Substitutions in an antibody Fv against a HIT family protein

The target was a HIT family protein from Gammaproteobacteria: MSVKLHPQLQADTYTLGQICDCTLLLHKNALIPWFILVPDTNENEIFKLTANHQAQINNATNQLAHFVESHFKTDKLNIATIGNIVAQLHIHIIGRFTDDFCWPAPVWGQADFAEYKEQDLLSIKQTLIDNKLIFI

The starting binder was an antibody Fv with heavy and light variable domains: VH: QVQLQQPGTELVKPGASVKLSCKASGYTFTNYGIHWVKQRPGQGLEWIGHIDPDDGETNYNEKFKRMATLTVDKSSSTAYMQLSSLTSEDSAVYYCARSRNTILDYFNYWGQGTSVTVSS VL: EIQMTQTTSSLSASLGDRVTISCRASQDISDYLNWYQQKPDGTVKLLIYYASILRSGVPSRFSGSGSGTDYSLTISNLEQEDIATYFCQQYDDDLLTFGGGTKLEIK

Co-folded model of the target and the binder:
């Protein structure tokens, strides 16, 4: 963990490890594959970063997106930055299915929640390690 | 439209085998698991097993492991279940059902079922 | 294996009634429970997953509740098309198991 996470990000997620220079998080809601990248920066906006740092974040985003699509067999990805509640820069990478719990709406503001089984959480983390996408 | 098409009926003799088909359409076949479920007349549902169409990996209910074999044909988007050494206790409706390759195991689409009758 | 019990095998109710169908697991299944509807023609549909989440397109008169070992499906304002057999199913274990079903009839 190279960057200090905002308390709300810590509370809402499991920390999976590092991907490139980003901290990789998994949102606790098991209804949808919902990953979050947190770049190592004090800036709150992507456009304020150096071009090289933006390219590194884009590379991490693309690597994670390929994993999410192939592992979860998603119909669509949603990739976004919001930051209205948690200002710390974080990028959402969300696997979507045409029959998911809130399709076609974005996942924000949805009350439905399911917990991960611990074995499923461990399996996701191990798969990321085996594919050499994350370091502990 | 997601559809799982199954033949309506199969008549077989005791001791014979049958190969049941489940033809998928309206989605990417290799992205979703296929499960098989047995229902005897007037009775509940029993899970037989599942197959991942992408790599052919199977998981069986131990109760059915000796008589059921699950396979897929990716080129025709068709799942198969072979039932062997049939007895009258195997007379039932057999459903195929689709699951998501996700964290939650539910069967969001079902075939119409194939009625298998084992009689001499 | 996790046993799923629906003690009521058959239920008669009138149109407009509120009915509750019970399902009990032999151990805590942590809300890993689904409800299915089987129509008289054999057609099966998913109604509810994760104990209480309504599948998109299912009428809001259906609801699921419960926790631990005890779960319920409630149908408010019963309609003619609700004539069916209802099954619970757990997925807490790799061996998926179903309840015995509750057949709902309109009197």
């Amino acid at each position: 963990m190279s960057v200090k996470l905002h308390p709300q990000l810590q509370a809402d997620t499991y920390t999976l490890g590092q991907i490139c220079d980003c901290t990789l998080l998994l949102h606790k809601n098991a209804l949808i594959p919902w990953f979050i990248l947190v770049p190592d920066t004090n800036e709150n906006e992507i456009f304020k970063l150096t071009a090289n740092h933006q390219a590194q974040i884009n590379n991490a985003t693309n690597q994670l997106a390929h994993f999410v699509e192939s592992h979860f067999k998603t119909d669509k990805l949603n990739i976004a930055t919001i930051g209205n509640i948690v200002a710390q820069l974080h990028i959402h990478i969300i696997g979507r299915f045409t029959d998911d719990f809130c399709w076609p709406a974005p996942v924000w503001g949805q009350a439905d929640f399911a917990e991960y089984k611990e074995q499923d959480l461990l399996s996701i983390k191990q798969t990321l390690i085996d594919n050499k996408l994350i370091f502990i | 439209q997601v559809q799982l098409q199954q033949p309506g009926t199969e008549l077989v003799k005791p001791g014979a085998s049958v190969k049941l088909s489940c033809k998928a359409s309206g989605y990417t076949f290799t992205n979703y698991g296929i499960h098989w479920v047995k229902q005897r007349p007037g009775q509940g549902l029993e899970w037989i097993g599942h197959i991942d169409p992408d790599d052919g990996e199977t998981n069986y209910n131990e109760k059915f492991k000796r008589m059921a074999t699950l396979t897929v044909d990716k080129s025709s988007s068709t799942a198969y279940m072979q039932l062997s050494s049939l007895t009258s206790e195997d007379s039932a409706v057999y459903y195929c059902a689709r699951s998501r390759n996700t964290i939650l195991d539910y069967f969001n689409y079902w075939g119409q079922g194939t009625s298998v009758t084992v009689s001499s | 294996e996790i046993q799923m019990t629906q003690t009521t095998s058959s239920l008669s109710a009138s149109l407009g009634d509120r009915v509750t169908i019970s399902c009990r697991a032999s151990q805590d299944i942590s809300d890993y429970l689904n409800w299915y509807q089987q129509k008289p023609d054999g057609t099966v549909k998913l109604l509810i997953y994760y104990a209480s989440i309504l599948r998109s397109g299912v009428p809001s008169r259906f609801s699921g509740s419960g926790s631990g070992t005890d779960y319920s499906l409630t149908i408010s304002n019963l309609e003619q098309e609700d004539i069916a057999t209802y099954f619970c199913q757990q997925y807490d274990d790799d061996l998926l198991t179903f309840g015995g079903g509750t057949k709902l009839e309109i009197k």

The site lay mostly on target loops, taking in Ala30, Leu31, Lys73, Phe97, Asp99, Phe101 and the stretch from Asp112 to Lys117, with Phe72, Gln119 and Asp120 contributed by helices. All structures were modeled, and all binding outcomes were predicted from those models rather than measured. Numbering runs sequentially along each chain. Each variant was built on the running best, initially the starting Fv, and compared with it.

The first variant combined heavy Leu104 to Ile and Tyr106 to Asn in CDR-H3 with light Tyr50 to Leu in CDR-L2, and predicted affinity decreased. Light Tyr50 had packed against target Phe113 and Ala114 and hydrogen-bonded to the Glu115 backbone, whereas leucine only grazed the surface. Light Tyr32 and Tyr91 also lost hydrogen bonds to this loop. Heavy 104 still met target Leu31 and heavy 106 had no steady contact either way, making the lost light tyrosine the likeliest cause.

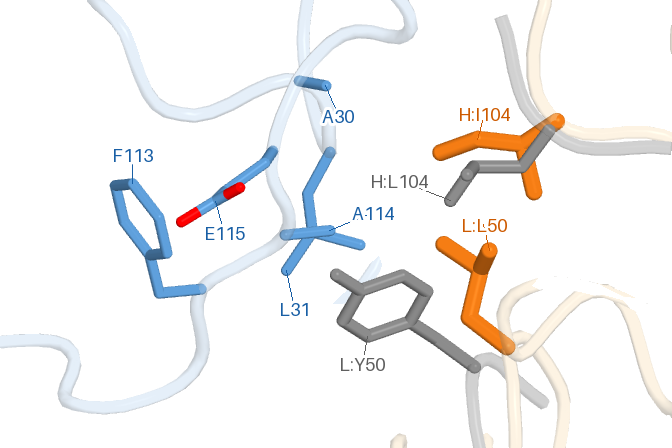
Light Tyr50 to Leu and heavy Leu104 to Ile near target Leu31 and Phe113 to Glu115, with old side chains gray, new ones orange and target residues blue. Only one of the repeated predictions is pictured each time, with dashes for its possible hydrogen bonds; only those that persist from model to model count as bonds in the text.

Heavy Phe107 to Leu, in CDR-H3, left predicted affinity about the same. Neither side chain made steady contact with the target.

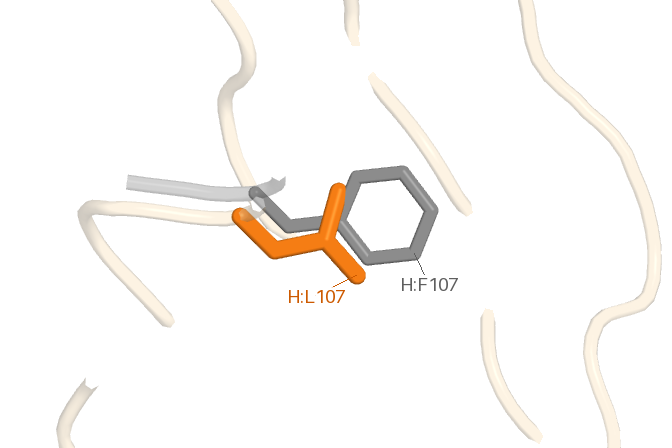
Heavy Phe107 to Leu, with no target residue close enough to draw.

Heavy Asn31 to Pro (CDR-H1), Asp54 to Val (CDR-H2) and Arg98 to Gln (CDR-H3) were together computed to be strongly unfavorable, leaving no reliable bound structure. Heavy Asn31 had rested against target Lys73, while Asp54 and Arg98 had formed salt bridges with target Lys73 and Asp99, respectively. Removing these complementary charges may have been too costly.

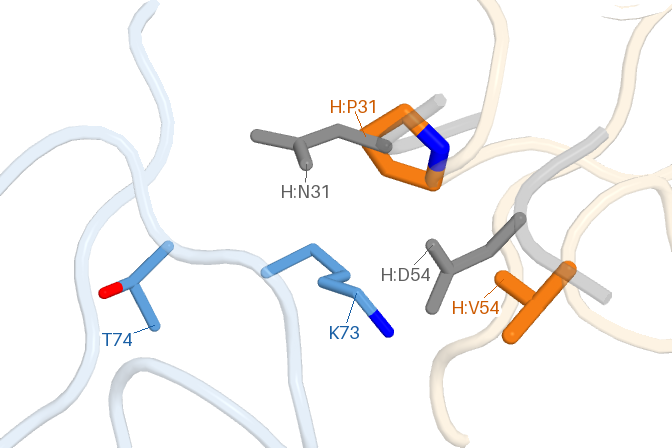
Heavy Asn31 to Pro and Asp54 to Val beside target Lys73 and Thr74.

With heavy Tyr32 to Glu (CDR-H1), heavy Asn101 to Arg (CDR-H3) and light Tyr32 to Phe (CDR-L1), predicted affinity held level. Heavy 32 lost its hydrogen bond to target Asp75, and the arginine brought a like charge near target Lys73. Light Phe32 gave up hydrogen bonds to the target backbone but lay against Glu115, Tyr116 and Lys117, so packing may have compensated.

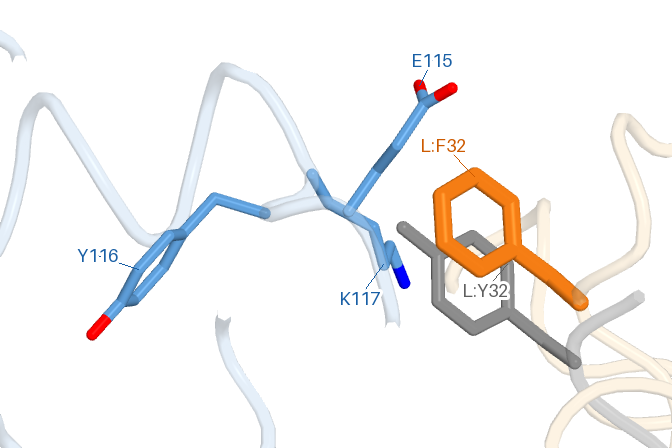
Light Tyr32 to Phe beside target Glu115, Tyr116 and Lys117.

Heavy Asn101 to Pro, Leu104 to Ile and Asn108 to Asp, all in CDR-H3, were computed to be neutral overall. The proline, like the asparagine before it, hardly met the target. The isoleucine added contact with target Ala30 and Ala114, but the aspartate replaced a hydrogen bond to target Asp99 with a like-charge pairing. These effects may have canceled.

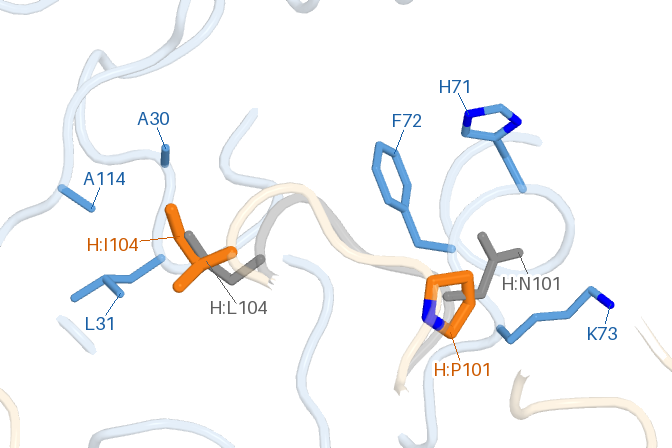
Heavy Leu104 to Ile and Asn101 to Pro near target Ala30, Leu31, Phe72, Lys73 and Ala114.

Heavy Arg100 to Phe, Leu104 to Gln and Asn108 to Tyr, again in CDR-H3, were predicted to diminish binding sharply, and the complex could not be modeled with confidence. Heavy Arg100 had packed on target Phe97 and paired with Asp99, which heavy Asn108 also hydrogen-bonded. Losing those partners while placing a polar group by target Leu31 plausibly mismatched both patches.

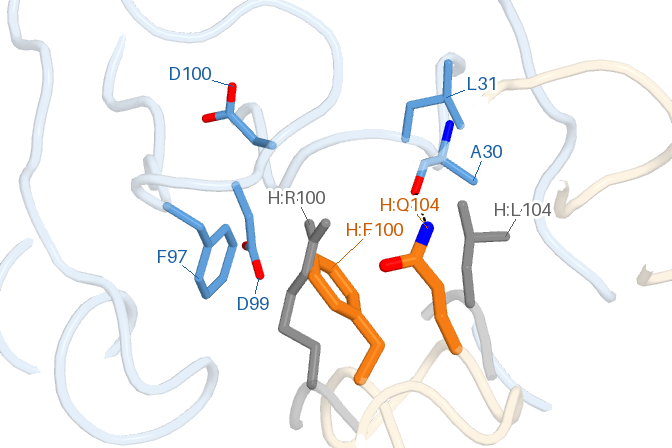
Heavy Arg100 to Phe and Leu104 to Gln near target Leu31, Phe97 and Asp99.

Predicted affinity increased with heavy Thr102 to Leu and Ile103 to Pro in CDR-H3, plus light Tyr32 to Phe. The leucine kept threonine's contact with target Phe97 and reached Pro33, as suits a larger hydrophobic side chain. The proline left target Ala30 but stayed on Tyr116 and Asp120, perhaps stiffening the loop. Light Phe32 lay against target Lys117 without tyrosine's hydrogen bonds. Credit could not be divided, and all three were carried forward in the new running best.

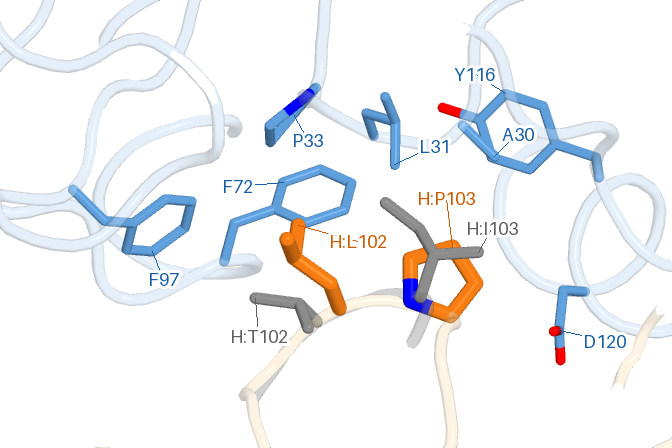
Heavy Ile103 to Pro and Thr102 to Leu among target Pro33, Phe97, Tyr116 and Asp120.

Heavy Tyr109 to His (CDR-H3), light Tyr50 to Lys and light Asp94 to Tyr (CDR-L3) brought a large decrease in predicted affinity, with no dependable placement on the target. Heavy Tyr109 had only brushed target Asp99. The light substitutions removed the ring covering target Phe113 to Glu115 and an aspartate that hydrogen-bonded to Gln119, so they seemed likelier causes.

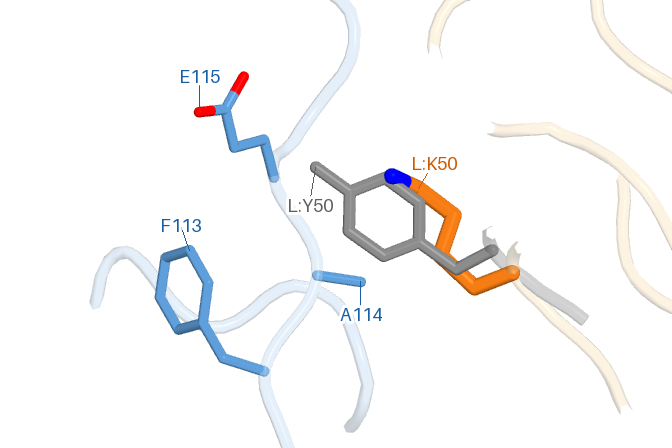
Light Tyr50 to Lys beside target Phe113, Ala114 and Glu115.

Heavy Asn31 to Gln, with light Tyr50 to Phe and Ile53 to Val in CDR-L2, was computed to be unfavorable. The glutamine gained hydrogen bonds to target Asp75 and the Lys73 backbone. However, light Phe50 kept its packing but lacked the hydroxyl to bond with the target Glu115 backbone, and the shorter valine held target Asp112 but lost Leu31. Heavy Leu102 also came away from target Pro33 and Phe97. The losses apparently outweighed the gains.

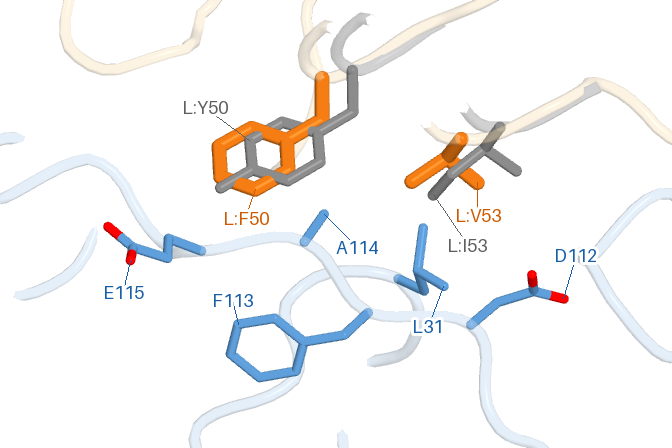
Light Tyr50 to Phe and Ile53 to Val near target Leu31 and Asp112 to Glu115.

Predicted affinity was essentially unchanged by heavy Arg100 to Gln, heavy Leu104 to Ile and light Asp92 to Lys (CDR-L3). Heavy Arg100 by now made only glancing contact, and glutamine supplied a hydrogen bond to target Asp99. Heavy 104 stayed on target Leu31, and light 92 remained marginal beside Lys117. Elsewhere, heavy Asp52 lost its salt bridge to target Lys73.

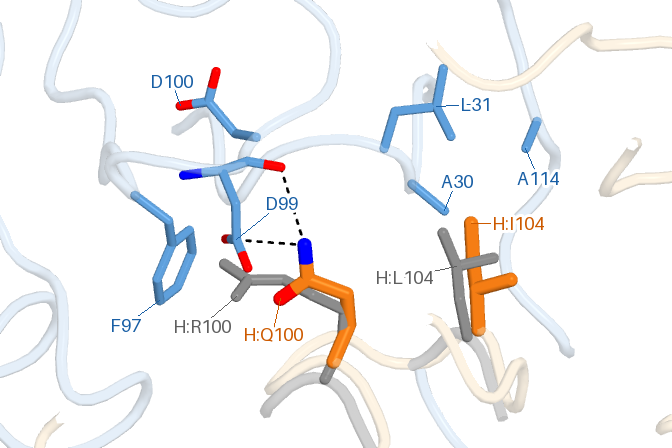
Heavy Leu104 to Ile and Arg100 to Gln near target Leu31, Phe97 and Asp99.

Heavy Asp52 to Trp (CDR-H2), heavy Pro103 to Ala and light Tyr50 to Phe were predicted to diminish binding. Tryptophan gave up the salt bridge to target Lys73 and found no steady partner, while alanine retained proline's contacts. Light Phe50 lost target Phe113 and, again, the Glu115 backbone bond. Since the previous variant had shed the same salt bridge without a net penalty, the missing hydroxyl was a reasonable suspect.

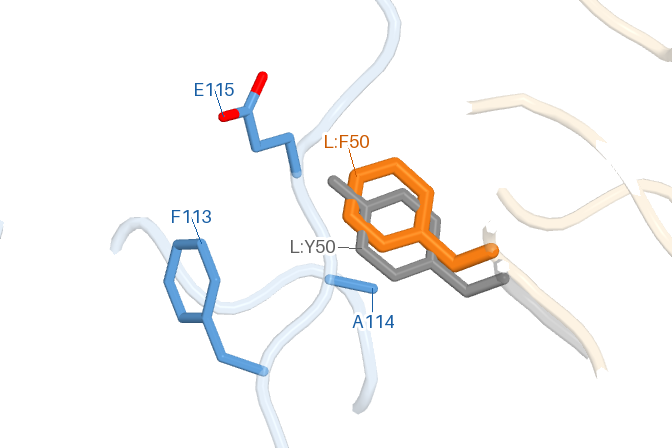
Light Tyr50 to Phe alongside target Phe113, Ala114 and Glu115.

Heavy Asp54 to Leu, light Tyr49 to Trp (framework) and light Tyr91 to Ala (CDR-L3) decreased predicted affinity steeply and left the binding arrangement uncertain. Heavy Asp54 had paired with target Lys73, light Tyr49 had packed on Leu31, and light Tyr91 had lain against Lys117 while bonding to it through its own backbone. Lost charge, added bulk and lost packing could each have contributed.

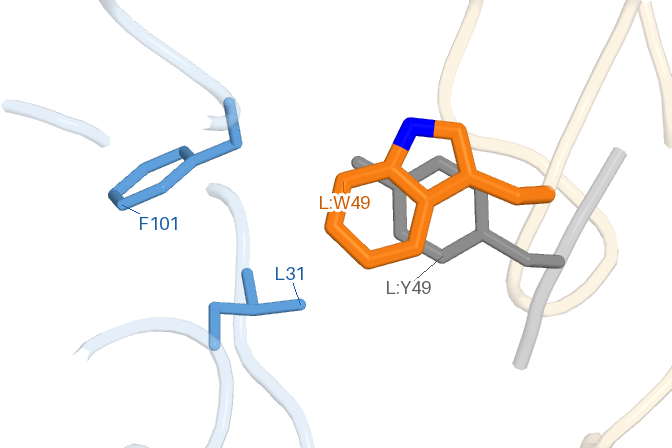
Light Tyr49 to Trp near target Leu31 and Phe101.

Heavy Leu104 to Ile, on its own, was predicted to boost binding and was carried forward. Leucine had packed only on target Leu31, while isoleucine also met Ala30 and Ala114. Branching closer to the backbone apparently suited this small hydrophobic patch, even though heavy Asp52 lost its salt bridge and heavy Leu102 left target Pro33. In earlier variants, accompanying substitutions or the different CDR-H3 background may have hidden the benefit.

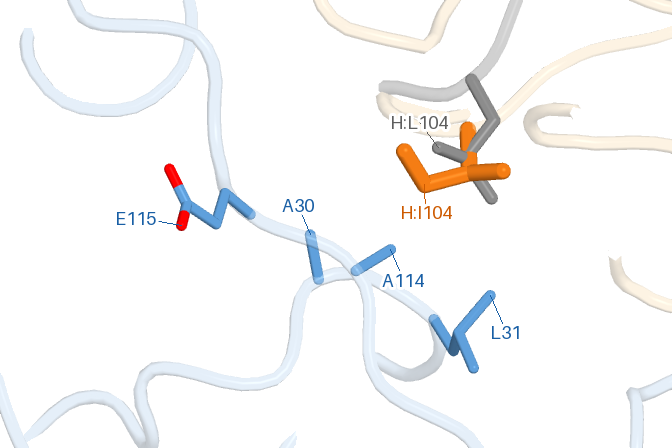
Heavy Leu104 to Ile among target Ala30, Leu31, Ala114 and Glu115.

Light Tyr91 to Phe, Asp92 to Tyr and Leu96 to Trp, all in CDR-L3, were computed to be favorable and joined the running best. Light 91 and 92 bonded to target Lys117 through their backbones before and after, and light 96 had no steady contact in either form. The new interaction was a salt bridge from light Asp94 to target Lys117, suggesting that the set acted indirectly by positioning the loop.

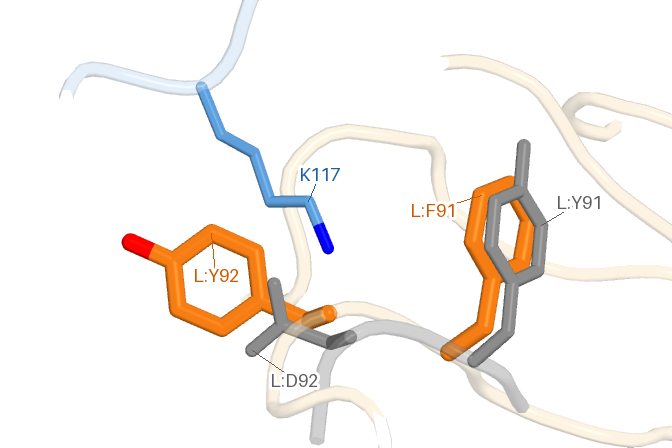
Light Tyr91 to Phe and Asp92 to Tyr beside target Lys117.

Light Phe91 to Thr made little difference to predicted affinity. Its backbone hydrogen bond to target Lys117 survived, suggesting that the ring was dispensable here.

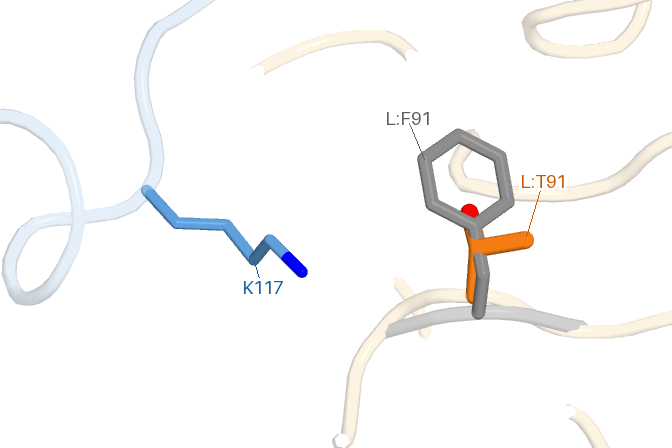
Light Phe91 to Thr beside target Lys117.

Light Phe32 to Tyr, Phe91 to Tyr and Tyr92 to Ser were also computed to be neutral. Light Tyr32 regained hydrogen bonds to the target Glu115 and Lys117 backbone, and light Tyr91 added packing on Lys117, while the serine lost its backbone bond to that lysine. The exchange appeared roughly even.

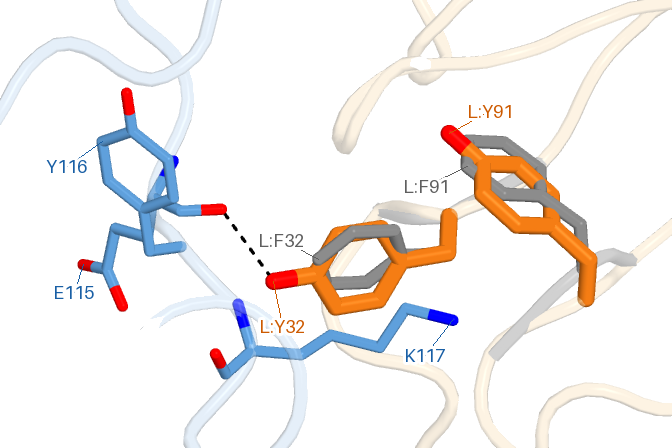
Light Phe32 to Tyr and Phe91 to Tyr near target Glu115, Tyr116 and Lys117.

Light Tyr49 to Val, Phe91 to Tyr and Tyr92 to Lys decreased predicted affinity. The valine lost faint contacts with target Leu31 and Phe101, light Tyr91 again packed on Lys117, and light Lys92 lost the backbone bond. Lysine at light 92 had appeared in a neutral variant, so the smaller framework residue may have mattered, though the contacts did not settle it.

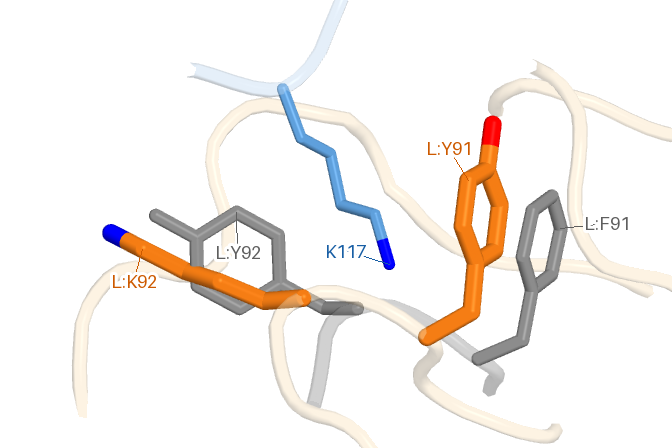
Light Phe91 to Tyr and Tyr92 to Lys beside target Lys117.

The best design overall carried heavy Leu102, Pro103 and Ile104 with light Phe32, Phe91, Tyr92 and Trp96. Its predicted affinity was far above that of the starting Fv, and its interface was modeled with confidence: VH: QVQLQQPGTELVKPGASVKLSCKASGYTFTNYGIHWVKQRPGQGLEWIGHIDPDDGETNYNEKFKRMATLTVDKSSSTAYMQLSSLTSEDSAVYYCARSRNLPIDYFNYWGQGTSVTVSS VL: EIQMTQTTSSLSASLGDRVTISCRASQDISDFLNWYQQKPDGTVKLLIYYASILRSGVPSRFSGSGSGTDYSLTISNLEQEDIATYFCQQFYDDLWTFGGGTKLEIK

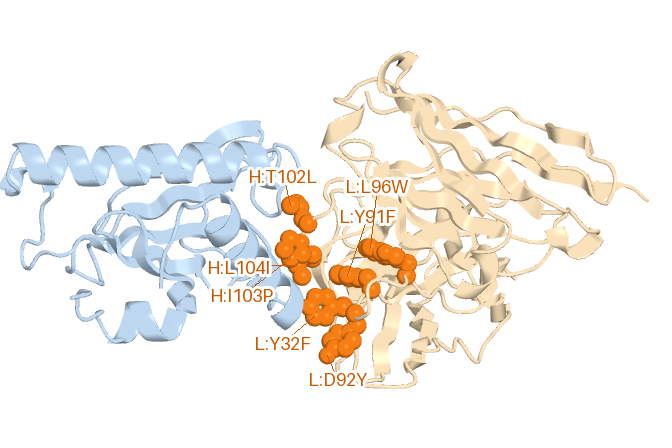
The whole final complex, with the target pale blue, the binder pale orange and side chains that differ from the start as orange spheres.

The predictions favored a hydrophobic CDR-H3 tip: leucine at heavy 102 on target Phe72 and Phe97, proline at heavy 103 on Tyr116 and Asp120, and isoleucine at heavy 104 on Ala30, Leu31 and Ala114. Of these, only the isoleucine was tested alone. They also favored tyrosine at light 50, with its ring on target Ala114 and its hydroxyl available to the Glu115 backbone, and isoleucine at light 53 reaching Leu31 and Asp112. The target's lysines were best met by acids, heavy Asp54 for Lys73 and light Asp94 for Lys117. Target Lys117 also took an aromatic ring at light 32 and backbone hydrogen bonds from light 91 and 92, where side-chain identity was more flexible.

The changes to avoid, on these predictions, were replacing light Tyr49 or Tyr50, removing heavy Asp54 or light Asp94, and stripping several polar partners from target Lys73 and Asp99 at once. Each was tried only alongside other substitutions, so these cautions remain inferences.